# Designing a minibinder against a hemerythrin-like protein

The binder covered a helical surface on a hemerythrin-like domain-containing protein from Caulobacteraceae, where small and hydrophobic residues lay among histidines and charged side chains. All structures and outcomes described here were computed, with designs judged at the predicted interface, and none was measured.

Target sequence, possibly one domain of the protein: MDVRILKTQHGRIIRLASALGGTAAIMKTSDDAIRAREVMRALNTALTEHLAIEDGELYPVLMRSQDHSVRDLAQHYVEDMGALSGVWAHYFEEWSQARILTDRERFAAVTKGLIGALAHRVAREEDTLYPTMEAADALAVVPKRDGRPTS

Starting binder, the first working design: MKKDYKDEKDFLINELEYIIKNSPDFSKLSKRDRKLLKKLLKALKKNASDFLFQILYILLEILGIEI

In silico complex, binder last:
């Protein structure tokens, strides 16, 4: 699988996360809360699409590795991402436009924490997870069921 | 009576378990929120990474739970 598509998605995710963080940090008006929700919706869509590709294409390859350390790494990354995505989903549902306006300081604090965690996760995927995937693809000529051998 | 950073993480996990078992704030949470917090606790007990603690603190802030 081509991790360049995933890295491109990371670029968009980071730009949206930065826009959300900036809007949350200077929140003053109802228009700011509307903008925050618009960015949150776009980020939610981008994250959902990104995770669907990782879950459908990347993790199945790593989980089939004959190397125990690769499978263990993949399991830890899946569990960590499950935690982040669960908290993101809760955040997305709880922070309506009205709630943001009534509790601006808590919204800003939670948003800063989440976009920091997301940036950390993006960096770990690029520094560790994706190189592990590329190495696993390089070994994909080992026998596997219904796999397509490199021609 | 602190030993090292790992013992501090174990202490926080134990406090979270206490809150789940005893706090009325936990029982007031939705079924979805209770499941999310318990799932995060299970992940922390398996691998007490700094990343998962970062996620825990965010979730506690969202839920209004103080430790």
């Amino acid at each position: 699988m081509d991790v360049r598509i995933l890295k491109t998605q990371h670029g968009r995710i980071i730009r949206l996360a930065s826009a959300l963080g900036g809007t949350a940090a200077i929140m003053k008006t109802s228009d700011d809360a509307i903008r925050a929700r618009e960015v949150m919706r776009a980020l939610n869509t981008a994250l959902t699409e990104h995770l669907a590709i990782e879950d459908g294409e990347l993790y199945p390859v790593l989980m089939r590795s004959q190397d125990h350390s690769v499978r263990d790494l993949a399991q830890h990354y899946v569990e960590d991402m499950g935690a982040l995505s669960g908290v993101w989903a809760h955040y997305f549902e709880e922070w309506s436009q009205a709630r943001i306006l009534t509790d601006r300081e808590r919204f800003a604090a939670v948003t800063k924490g989440l976009i920091g965690a997301l940036a950390h996760r993006v960096a770990r995927e690029e520094d560790t997870l994706y190189p592990t995937m590329e190495a696993a693809d390089a070994l994909a000529v080992v026998p596997k069921r219904d796999g397509r051998p490199t021609s | 009576m602190k030993k090292d950073y790992k013992d501090e993480k174990d202490f926080l996990i134990n406090e979270l378990e206490y809150i789940i078992k005893n706090s009325p704030d936990f029982s007031k949470l939705s079924k979805r929120d209770r499941k999310l917090l318990k799932k995060l606790l299970k992940a922390l007990k398996k691998n007490a990474s700094d990343f998962l603690f970062q996620i825990l603190y965010i979730l506690l802030e969202i839920l209004g739970i103080e430790i």

The binder had 67 residues, and every higher residue number below belongs to the target.

Step 1. The substitutions were tryptophan in place of Leu40, histidine in place of Lys46, tyrosine in place of Asn47 and valine in place of Ile58. The originals had, respectively, grazed the target's Ala83, formed a salt bridge with Glu79, touched His76, and packed against Val87, Gly113 and Leu114. The variant ranked lower and was dropped. It could not be placed confidently on the target, leaving the cause unclear.

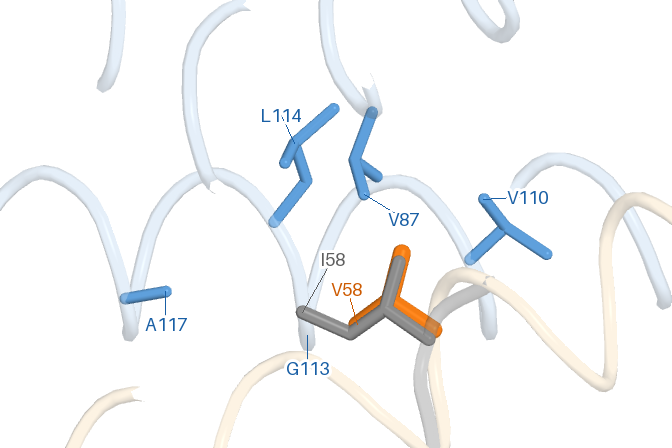
Valine in place of Ile58 near Val87, Gly113 and Leu114, with the old side chain gray, the new one orange and target residues blue. The close-ups each come from a single predicted structure, whose polar contacts are dashed; some don't hold up in repeat predictions, and the text doesn't count them.

Step 2. Lysine went in place of Glu15, which had no steady target contact, and arginine in place of Asn47, beside His76. This pair was predicted to boost binding and became the working design. Arg47 still touched His76 and formed salt bridges with Glu79 and Asp80. Since Lys15 stayed off the interface, matching this acidic patch was the likelier reason.

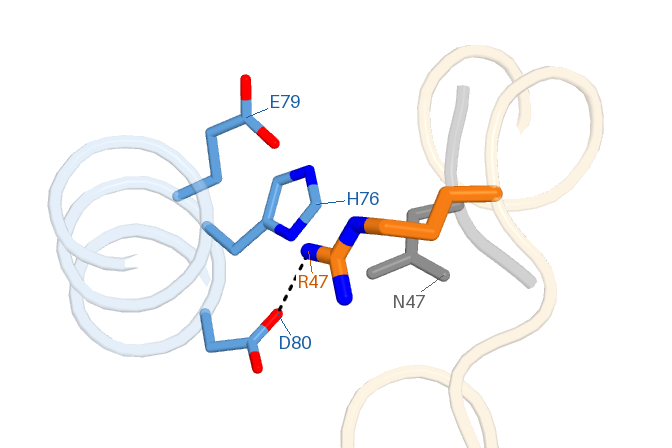
Arginine in place of Asn47, with His76, Glu79 and Asp80.

Step 3. Phenylalanine in place of Leu36 came with leucine in place of Ile55. Leu36 had rested on Gly86 and Val87, and Ile55 on Ala83, Leu84 and Val87. The design was predicted to bind better, and both were carried forward. Leu55 had the same partners, while Phe36 added His90. A flat ring plausibly suited the surface left open by glycine, though neither substitution was tested alone.

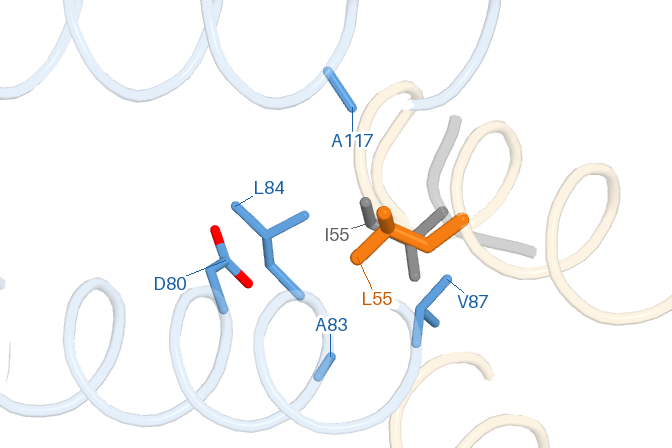
Leucine in place of Ile55, with Ala83, Leu84 and Val87.

Step 4. This step put glutamine in place of Arg32, leucine in place of Phe36, phenylalanine in place of Leu52 and tyrosine in place of Glu61. Arg32 had paired with Glu93, Phe36 had covered Gly86, Val87 and His90, Leu52 had brushed Asp80 and Ala83, and Glu61 had met Arg106 and Val110. The set ranked far lower and was discarded. Gln32 lost the salt bridge and Leu36 lost His90, perhaps outweighing the added packing of Phe52 and Tyr61.

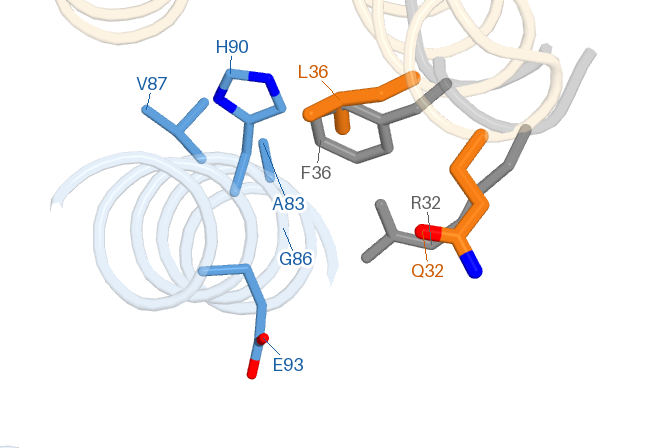
Leucine in place of Phe36 and glutamine in place of Arg32, with Gly86, Val87, His90 and Glu93.

Step 5. Tryptophan went in place of both Phe51 and Ile62. Phe51 had touched Asp80, Leu84, Ala117, His120 and Arg121, and Ile62 had touched His90, Tyr91, Glu94 and Val110. The pair was predicted to impair binding severely and was rejected. No reliable binding arrangement emerged, possibly because one or both sites lacked room for a double ring.

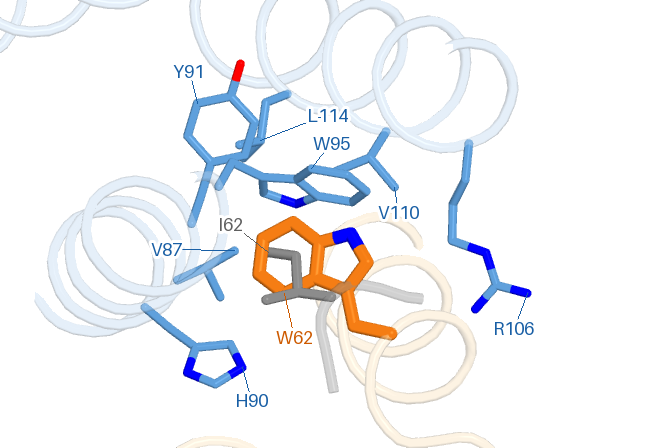
Tryptophan in place of Ile62, with His90, Tyr91 and Val110.

Step 6. Threonine in place of Asp4, which lay off the interface, accompanied serine in place of Asp33, a hydrogen-bond partner of His90. The ranking barely moved, and the working design stood. Ser33 preserved the bond, suggesting that it needed no negative charge.

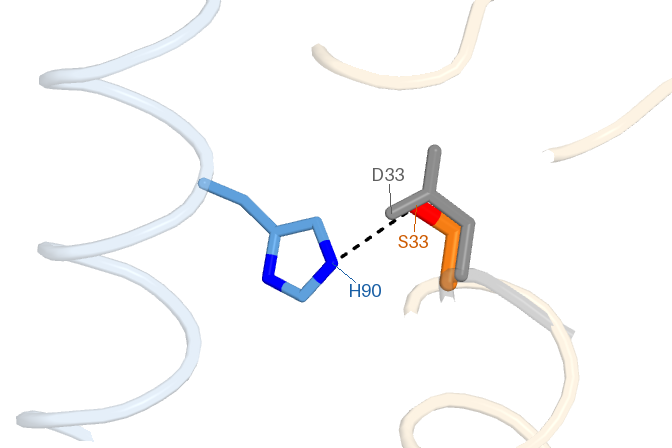
Serine in place of Asp33, beside His90.

Step 7. Serine in place of Asp33, the His90 partner, was next combined with glutamine in place of Lys9, which had no steady contact. Predicted binding was essentially unchanged, and neither was adopted. The hydrogen bond survived again. Lys46 lost its salt bridge with Glu79, which therefore seemed dispensable.

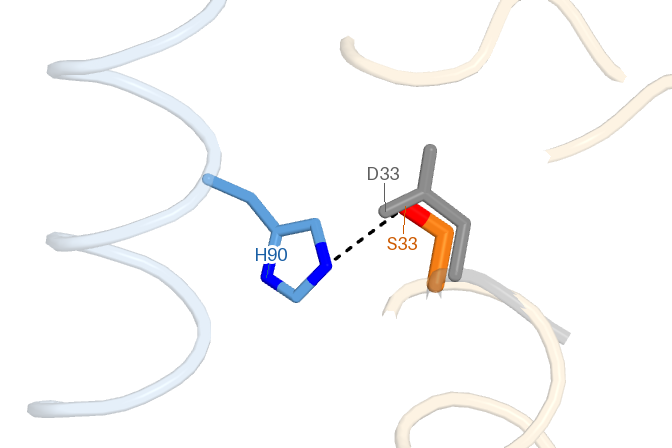
Serine in place of Asp33, with the target's His90.

Step 8. Leucine went in place of Lys46, the partner of Glu79, and lysine in place of Ile58, which had lain on Val87, Gly113 and Leu114. These were predicted to diminish binding sharply and were set aside. Leu46 made no steady contact. Lys58 hydrogen-bonded to the Gly113 backbone but left Val87 and Leu114. Given step 7, putting a charge on this hydrophobic patch was the stronger suspect.

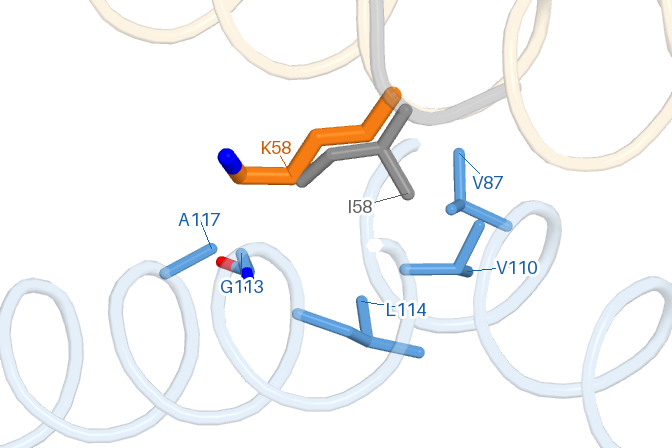
Lysine in place of Ile58, with Val87, Gly113 and Leu114.

Step 9. Phenylalanine in place of Leu59, which had touched His90, joined glutamine in place of Glu61, which had contacted Arg106 and Val110. The variant ranked about level and was not kept. Phe59 stayed on His90. Gln61 lost Val110 but retained the hydrogen bond to Arg106, which used the binder's backbone and so needed no particular side chain.

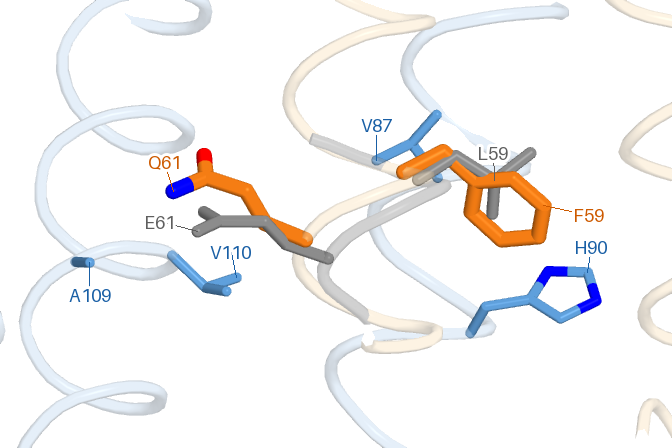
Glutamine in place of Glu61 and phenylalanine in place of Leu59, with His90 and Val110.

Step 10. The substitutions were glutamate in place of Asp7, serine in place of Asp33, lysine in place of Leu41 and methionine in place of Ala43. Only Asp33 had made a steady contact, with His90. Together they were predicted to improve binding, giving a new working design. Met43 reached Glu79 and Ala83, and Phe36 and Leu40 also settled onto Ala83. Methionine's longer reach was the likeliest contributor, since Ser33 had appeared neutral and the other two stayed off the interface.

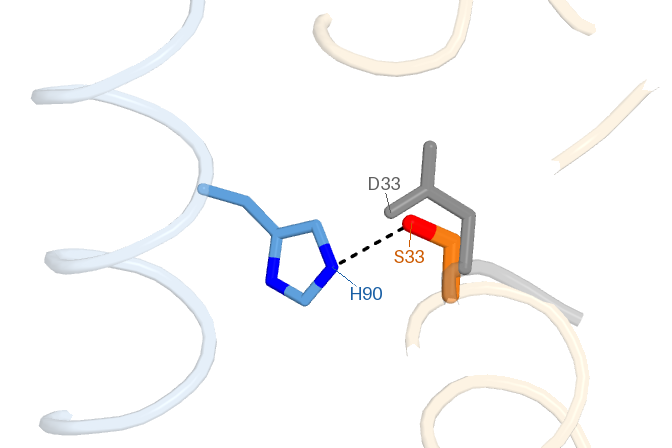
Serine in place of Asp33, next to His90.

Step 11. Lysine went in place of Glu61, by now salt-bridged to Arg106, and tyrosine in place of Ile62, which had packed against His90, Tyr91, Glu94 and Val110. The result was predicted to bind much worse and was abandoned. Lys61 lost Arg106, plausibly through repulsion between like charges. Tyr62 hydrogen-bonded to Glu94 and reached Trp95 but left Tyr91.

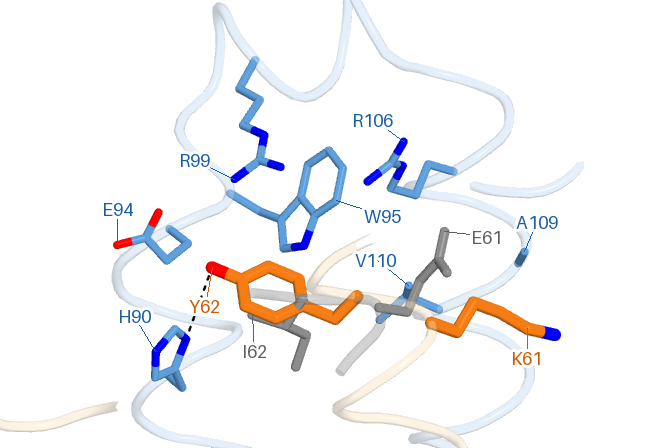
Tyrosine in place of Ile62 and lysine in place of Glu61, with His90, Glu94, Trp95 and Arg106.

Step 12. Tyrosine in place of Phe36 was paired with methionine in place of Arg47. Phe36 had spanned Ala83, Gly86, Val87 and His90, while Arg47 had bridged Glu79 and Asp80. The pair ranked much lower and was dropped. Met47 could form neither salt bridge, and Tyr36 gave up Val87 while hydrogen-bonding to the Ala83 backbone. Either loss could have mattered.

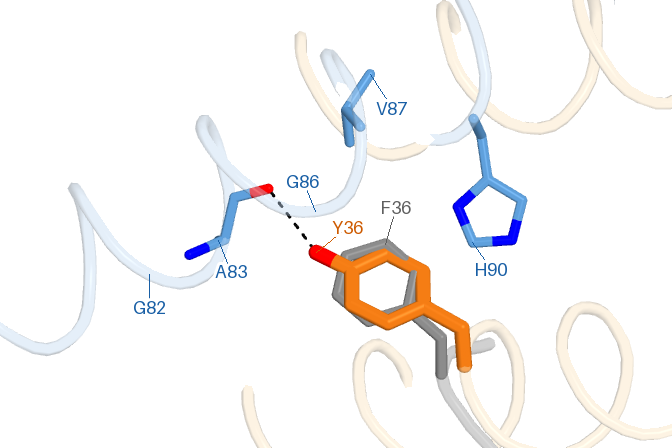
Tyrosine in place of Phe36, with Ala83, Gly86, Val87 and His90.

Step 13. This step put valine in place of Arg32, phenylalanine in place of Ile58, alanine in place of Leu59 and isoleucine in place of Leu63. Arg32 had paired with Glu93, Ile58 had touched Val87 and Gly113, Leu59 had packed on His90, and Leu63 had grazed it. The combination was predicted to diminish binding and was rejected. Val32 lost the salt bridge, Phe58 lost Val87, and Ala59 traded packing for a backbone hydrogen bond. New bonds from Ser30 to Glu94 apparently did not compensate.

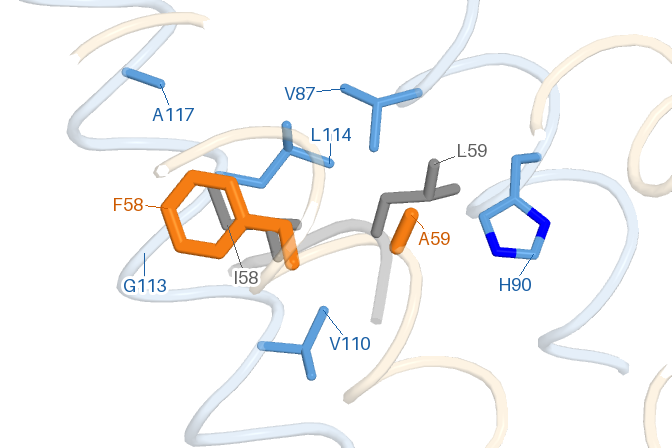
Phenylalanine in place of Ile58 and alanine in place of Leu59, with Val87, His90 and Gly113.

Step 14. Histidine went in place of Phe36, on the patch around Gly86, and phenylalanine in place of Ile62, between His90, Tyr91, Glu94 and Val110. Predicted binding held roughly steady, so the working design remained. His36 kept Gly86 and Val87 and hydrogen-bonded to His90. Phe62 retained the old partners and added Trp95. Both sites seemed to tolerate a single ring lacking a hydroxyl.

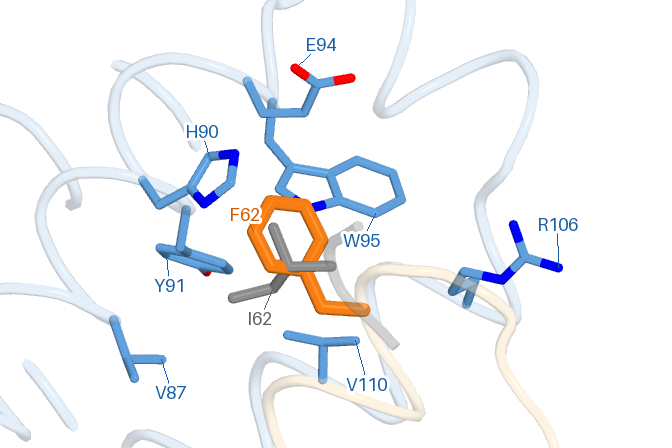
Phenylalanine in place of Ile62, with His90, Tyr91, Trp95 and Val110.

Step 15. The substitutions were proline in place of Arg32, lysine in place of Leu55, valine in place of Ile58 and methionine in place of Leu59. The originals had contacted, respectively, Glu93, the patch from Ala83 to Val87, Val87 with Gly113, and His90. The variant ranked far lower and was discarded. Its placement was uncertain, but proline may have disturbed the helix, or lysine the hydrophobic center.

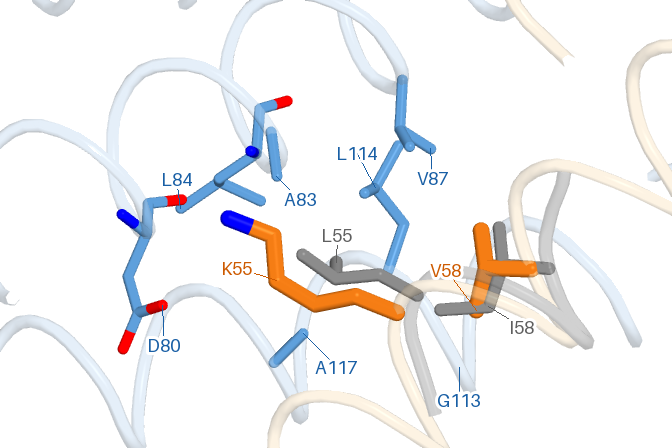
Valine in place of Ile58 and lysine in place of Leu55, overlaid on the earlier design's pose, with Leu84, Val87 and Gly113.

Step 16. Tyrosine went in place of Met43, leucine in place of Phe51, valine in place of Leu55 and histidine in place of Ile58. Met43 had touched Glu79 and Ala83, while the other three had covered the surface around Leu84, Val87, Gly113 and Ala117. The set was predicted to impair binding greatly and was not kept. No confident complex resulted, perhaps because the central packing was reduced at several points together.

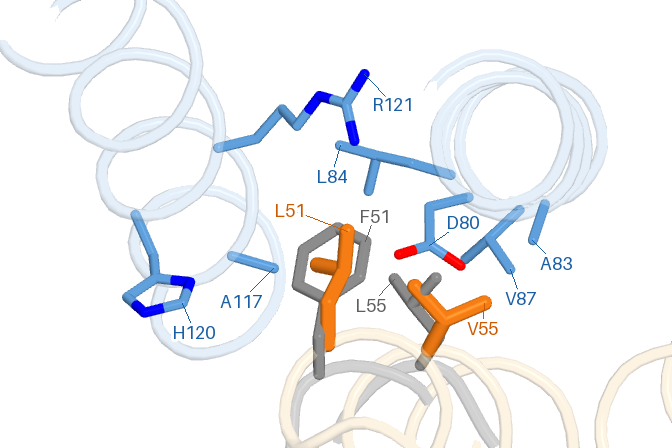
Valine in place of Leu55 and leucine in place of Phe51, with Leu84, Val87 and Ala117.

The best design came from step 10 and also carried the substitutions of steps 2 and 3. It ranked far higher than the start, with a confidently predicted interface.

Final sequence: MKKDYKEEKDFLINKLEYIIKNSPDFSKLSKRSRKFLKKLKKMLKKRASDFLFQLLYILLEILGIEI

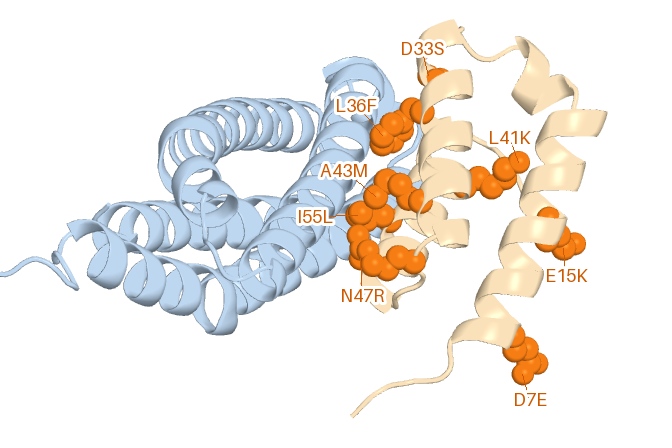
The final complex, with the target pale blue, the binder pale orange and side chains differing from the start as orange spheres.

The predictions favored a hydrophobic center on the binder: Phe51, Leu55, Ile58 and Ile62 across the target's Leu84, Val87, Ala117 and Val110. Alongside, they favored a flat ring at position 36 over Gly86 and a long nonpolar side chain at 43 reaching Ala83. At the edges, they favored Arg47 facing Glu79 and Asp80, Arg32 facing Glu93, and a hydrogen-bonding residue at 33 for His90. Glutamate or glutamine suited position 61 near Arg106.

Because substitutions came in groups, the cautions remained inferences. The predictions disfavored lysine at 55, 58 or 61, replacing either arginine, tyrosine at 36 or 62, and tryptophan at 51 or 62. Every variant that replaced Ile58 ranked lower.